Biochemist: The target is a bacterial SprT-like domain-containing protein: MSKAAAPQKNKKFSYYRKLSAAQKRIYDKSDAITRVKLPAPERFHPAVMALQRGLERGDRRAVAGAASRIVSGLCTVFNVPKISVKVLSKRPSGRWGELHGLYESDEGKGITLTVWMRTAERKDIVAFKTFLRTIVHEFMHHLDFHLIKLDDSFHTVGFYKRENSLAKALMAGIE

The starting minibinder is: MSKLPDGKILVVDFVWKEDEVTPEPILEVIENVLENADDYDEEDLKEVIRILKRIAANAELFLVPPAKEQKEVLKSL

This is the structural model for those sequences.
Amino acid sequence: MSKAAAPQKNKKFSYYRKLSAAQKRIYDKSDAITRVKLPAPERFHPAVMALQRGLERGDRRAVAGAASRIVSGLCTVFNVPKISVKVLSKRPSGRWGELHGLYESDEGKGITLTVWMRTAERKDIVAFKTFLRTIVHEFMHHLDFHLIKLDDSFHTVGFYKRENSLAKALMAGIE
Amino acid sequence: MSKLPDGKILVVDFVWKEDEVTPEPILEVIENVLENADDYDEEDLKEVIRILKRIAANAELFLVPPAKEQKEVLKSL
């Protein structure tokens, strides 16, 4: 496998064409960064296992506590502002889709990450890997703003690659 | 774009079944939540309605990958 000859450019999402020149520069900077290294990922194992057990039992308080510990630890490791984590029950939905996650930053009120632990249909518990991936997804927006220092947080292939690398690090050795 | 006019940030991760993203689906979600309010405890319902109203008020600012393109990328990871 050729390291130096491989194209490092990700394919751009089709919405790229709609971006202003300034937005394209933000997009391109995001897209170029494809990994985030998590030092000492094993230190997260107790909280990640607690998350898995909480989801298996449908224990919302345990899930919220574990999610908060994971996110707090990530904030410390990456030296970024603290986030409040809210775990709600049923995803809001319509015919066309569901709300899976939300990242809000309000000056003077702090930063909140919101996720839902039950599907819109039948209120089933969201699968562990999916739920953890969603937390990591929302946290990656936080890293875009505070670690990478992007002026906006777009969904780029680079974004998804960074999300994947972090999620895999958190789950390593648990399955 | 996730930056709001007052310097606040709102990033919405709505998973669409179709490739088109418009404000009308958010209004349908609000209607569906209200029609099924009994599925939510009081505090969750209040918070969900707050969130959906905020999303609806800012729907023109969201740029998301089309669902098909997003799924293709996620499958390759």

Structural biologist: All structures and binding outcomes here are computational predictions, and none has been measured.

Biochemist: The first step makes L63M and L74I in the binder, where loop residue L63 touches target Y15 and helical L74 touches target Y160. Could this weaken the interaction?

Structural biologist: Unlikely; predicted binding stays similar, so the starting design remains the parent. M63 also reaches target L19, while I74 has no steady contact. These changes may offset each other.

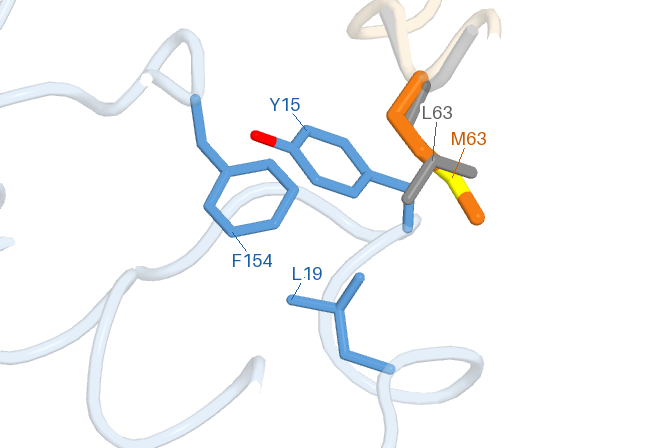
L63M near target Y15, L19 and F154, with the old side chain gray, the new orange and target residues blue. In every panel, a dashed line is a polar contact in that particular model; the description keeps to bonds found in a majority of the models.

Biochemist: Next come L27E, N36E and L63I. Only L63 has a steady partner, target Y15. Could they boost affinity?

Structural biologist: No, it likely stays level, and the parent stands. I63 keeps that contact and E36 forms a salt bridge with target K90, without evident net benefit.

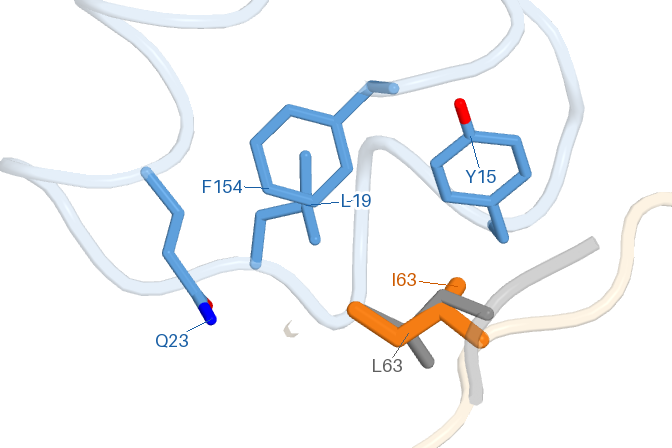
L63I near target Y15, L19, Q23 and F154.

Biochemist: Helical L52 rests against target P92, and Q70 hydrogen-bonds to target Y160. Do L52F and Q70M weaken or strengthen association?

Structural biologist: They are predicted to weaken it. F52 reaches target L99, which binder I55 stops touching, and M70 loses the hydrogen bond. Crowding or the missing polar contact could be responsible.

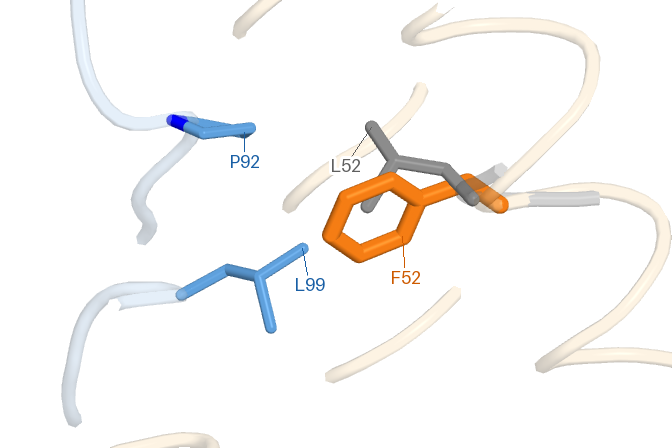
L52F near target P92 and L99.

Biochemist: Loop residue K17 makes a backbone hydrogen bond with target W96, and helical V29 touches target P92 and S93. Could K17P with V29L weaken binding?

Structural biologist: Unlikely; they should strengthen it, and this becomes the parent. Proline lacks an amide hydrogen, and that bond disappears. L29 retains only S93, but binder D19 gains target Y15 and K18. A shifted loop may help, though neither replacement is isolated.

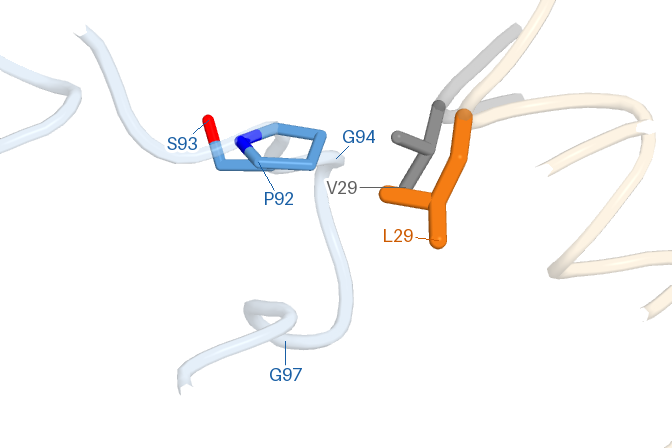
V29L near target P92, S93, G94 and G97.

Biochemist: Strand residue I9 contacts target Y103, S105 and F145. On a binder helix, D44 engages target R60, L88 and S89, and I51 touches target L102 and W116. Could I9T, D44V and I51V boost affinity?

Structural biologist: No, predicted binding falls sharply. T9 keeps its partners but is more polar, V44 forfeits the R60 salt bridge and S89 hydrogen bond, and V51 no longer reaches W116. Lost charge pairing and poorer hydrophobic packing may both contribute.

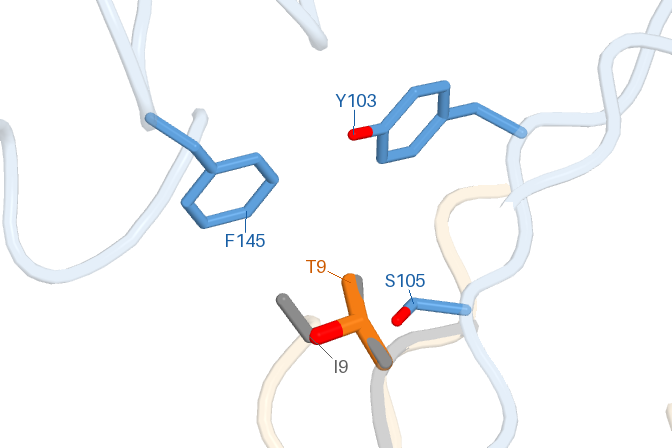
I9T near target Y103, S105 and F145.

Biochemist: Strand residue F14 touches target L99, helical V33 touches target P92, and R50 pairs with target E104. Do F14H, V33R and R50Y weaken or strengthen association?

Structural biologist: They weaken it greatly in the model. H14 still meets L99, R33 leaves P92, and Y50 has no steady partner. Polar groups on nonpolar patches and the lost salt bridge are plausible causes.

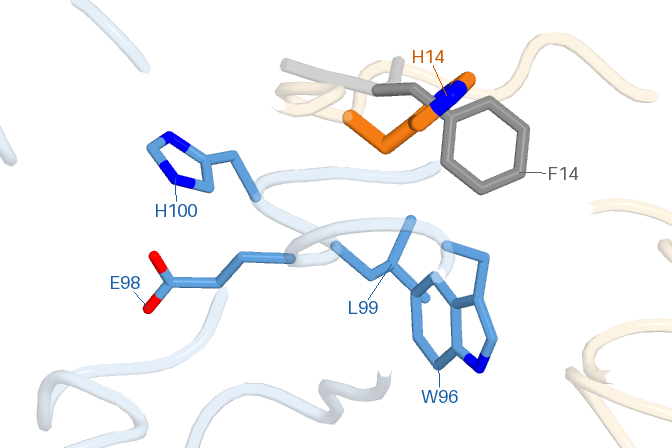
F14H near target W96, E98, L99 and H100.

Biochemist: L29 touches target S93, N36 grazes target K90, and K75 has no steady contact. Could L29V, N36E and K75E weaken the interaction?

Structural biologist: Unlikely; it should stay similar, leaving the parent in place. V29 adds target W96 and E36 pairs with K90, perhaps offsetting binder D13's lost hydrogen bonds to target H137 and H141.

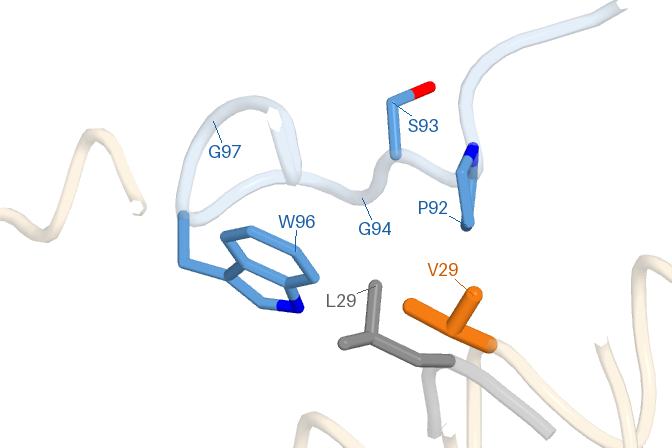
L29V near target P92, S93, G94, W96 and G97.

Biochemist: R54 pairs with target E104 and D106, V64 skims target Y15, and helical E69 contacts target F13 and S14. Could R54K, V64A and E69Q boost affinity?

Structural biologist: No, they likely reduce it. K54 keeps the salt bridges and Q69 the hydrogen bonds to S14, with slightly less packing. The contacts don't really explain this result.

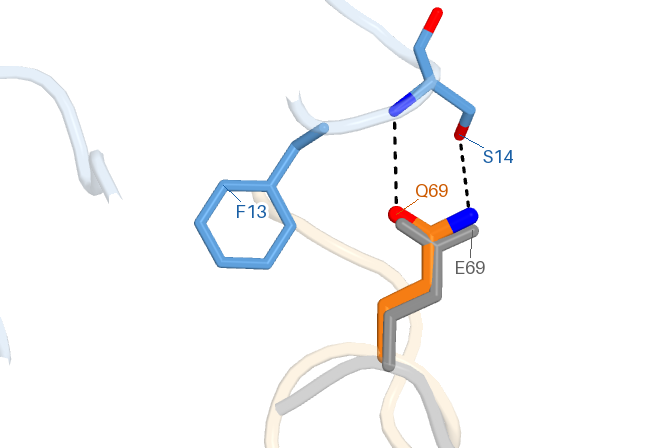
E69Q near target F13 and S14.

Biochemist: Strand residue V12 lies against target L102, while P17 and N36 only brush target W96 and K90, respectively. Do V12P, P17K and N36E weaken or strengthen association?

Structural biologist: They are expected to strengthen it, giving a new parent. K17 recovers its backbone bond to W96, E36 pairs with K90, and P12 makes only glancing contact. The restored bond may help, but credit belongs to the set; earlier steps containing N36E come out level.

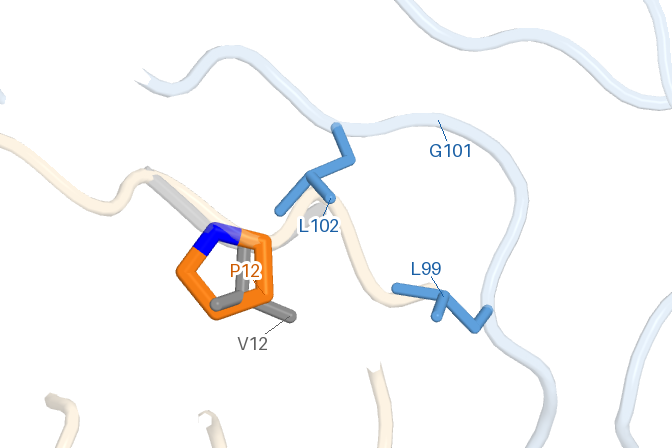
V12P near target L99, G101 and L102.

Biochemist: L27 has no steady partner, and Q70 hydrogen-bonds to target Y160. Could L27E and Q70R weaken binding?

Structural biologist: Yes, they likely do. R70 touches Y160 without the hydrogen bond, and binder D13 loses its bonds to target H137 and H141. As with methionine, the replacement may lack glutamine's polar fit.

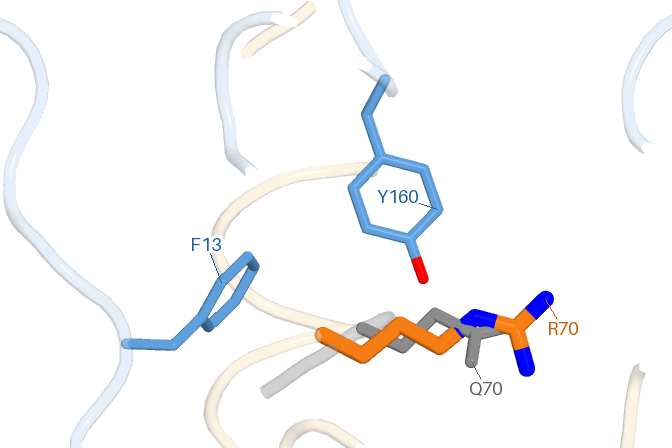
Q70R near target F13 and Y160.

Biochemist: Strand residue K8 pairs with target D106, and L29 touches target S93. Could K8R with L29V boost affinity?

Structural biologist: No, it is predicted to drop. R8 switches to target E107 and V29 adds target P92, while binder E28 loses its hydrogen bond to target R95. A loosened hold on that target loop may contribute.

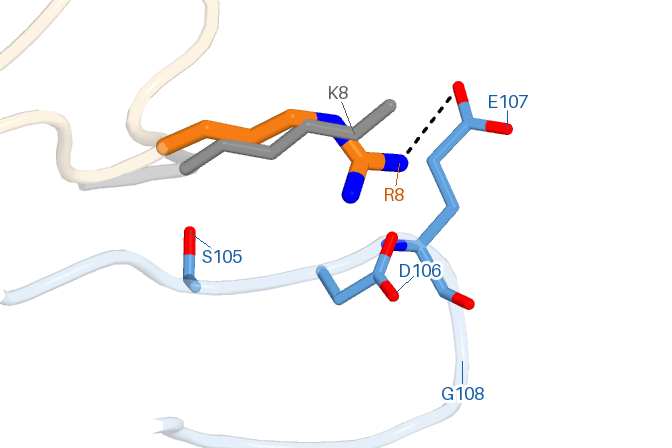
K8R near target S105, D106, E107 and G108.

Biochemist: L29 touches target S93, L63 now touches target Y15 and K18, and Q70 bonds to target Y160. Do L29V, L63I and Q70R weaken or strengthen association?

Structural biologist: The prediction is weaker association. V29 adds target P92 and W96, but I63 loses K18, R70 loses the hydrogen bond, and binder D13 again lets go of target H137 and H141. The losses presumably outweigh the gains.

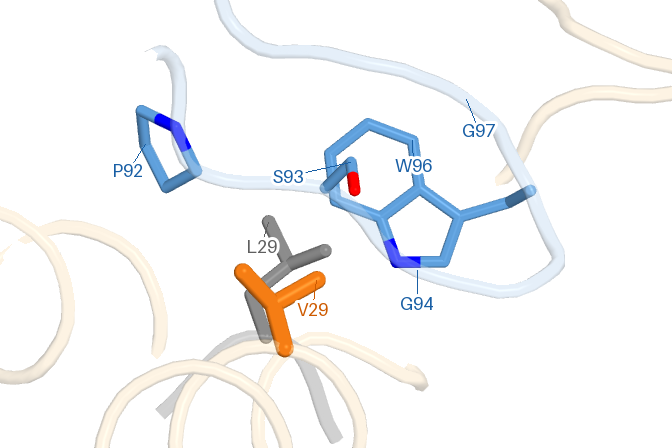
L29V near target P92, S93, G94, W96 and G97.

Biochemist: Strand residue V11 contacts target Y103 and H141, and helical E47 contacts target K86 and L88. Could V11M with E47D weaken the interaction?

Structural biologist: Yes, it likely does. M11 extends to target F145 and S153, while binder S2 loses its hydrogen bonds to target D152. The shorter D47 keeps the K86 salt bridge but misses L88. Methionine may crowd its site, or aspartate may lack reach.

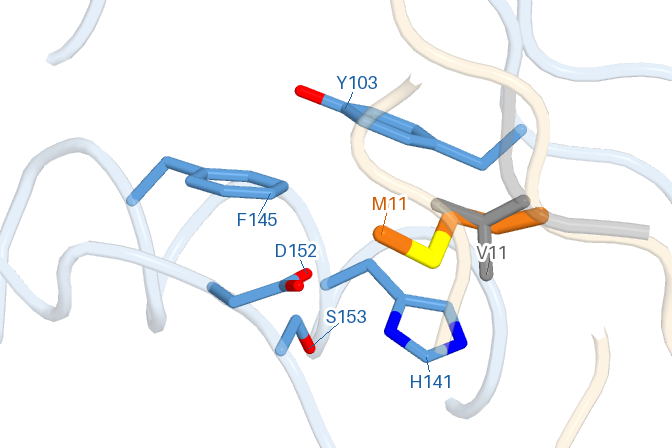
V11M near target Y103, H141, F145, D152 and S153.

Biochemist: Could L29V and L63I by themselves boost affinity? The parent's leucines touch target S93, and target Y15 and K18, respectively.

Structural biologist: No, they likely reduce it, even with Q70 intact. V29 adds target P92, I63 loses K18, and binder D13 loses target H137 and H141. That last loss also occurs in a level step, so it can't be the whole explanation.

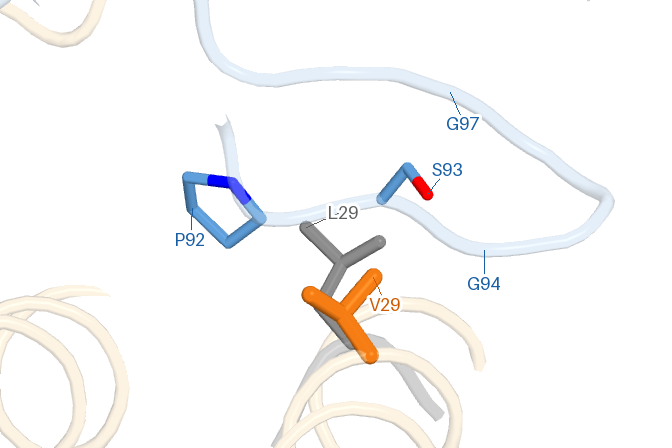
L29V near target P92, S93, G94 and G97.

Biochemist: Helical P23 and L27 have no steady partners, and L29 touches target S93. Do P23A, L27E and L29V weaken or strengthen association?

Structural biologist: Neither, by prediction, so the parent stays. A23 and E27 remain without steady contacts, and V29 adds target P92. Valine seems tolerable here, which casts suspicion on L63I in the previous step.

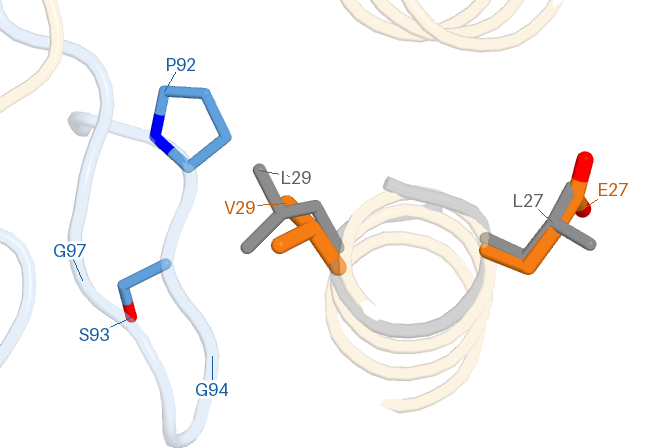
L29V and L27E, with target P92, S93, G94 and G97.

Biochemist: K8 pairs with target D106, while helical K68 and K75 have no steady contacts. Could K8R, K68E and K75E weaken binding?

Structural biologist: Unlikely; it should stay similar, and the parent is kept. R8 touches D106 and target E107 without a salt bridge. Neither glutamate engages the target, which may be why the charge reversals are tolerated.

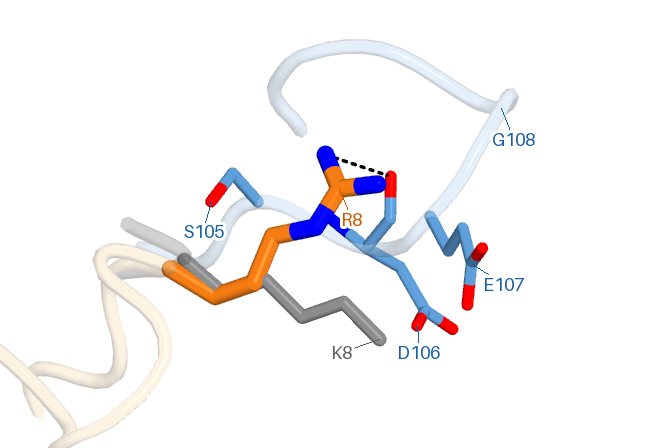
K8R near target S105, D106, E107 and G108.

Biochemist: P23 has no steady partner, L29 touches target S93, and L63 touches target Y15 and K18. Could P23A, L29V and L63I boost affinity?

Structural biologist: No, predicted binding declines. V29 adds target P92 and W96, I63 loses K18, and binder D13 loses target H137 and H141. Isoleucine, branched nearer the backbone, may fit poorly once position 63 reaches K18, a contact absent from the starting design, where L63I is tolerated.

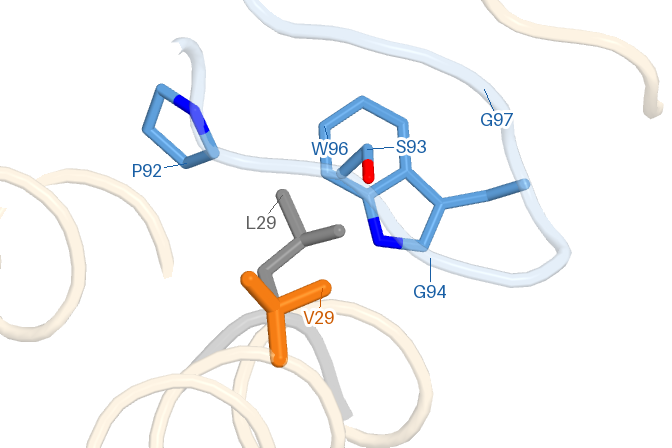
L29V near target P92, S93, G94, W96 and G97.

Biochemist: Which design is best overall?

Structural biologist: The current parent, carrying V12P, V29L and N36E, with K17 restored. Its interface is modelled with confidence, and it is predicted to bind far better than the start: MSKLPDGKILVPDFVWKEDEVTPEPILELIENVLEEADDYDEEDLKEVIRILKRIAANAELFLVPPAKEQKEVLKSL

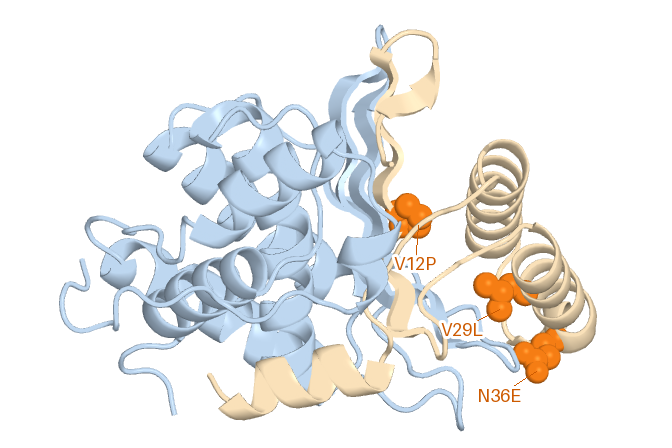
The final complex, with the target pale blue, the binder pale orange and changed side chains as orange spheres.

Biochemist: What does this target want from a binder?

Structural biologist: The predictions favor a strand, binder residues 9 to 17, making backbone hydrogen bonds along target W96 to S105. It carries hydrophobic I9, V11 and F14, while D13 bonds to target H137, H141 and H155.

On the helices, they favor nonpolar V33 and L52 against target P92, and I51 against target L102 and W116. Charges are complementary: binder E36, D44 and E47 meet target K90, R60 and K86, and binder R50 and R54 meet target E104. Further along, they favor leucine at binder 63, against target Y15 and K18, and glutamine at 70, bonding to target Y160.

They argue against making hydrophobic contacts smaller or polar, removing the salt bridges at binder 44 and 50, or adding bulk at 11 and 52. Since replacements come in groups, each preference is an inference.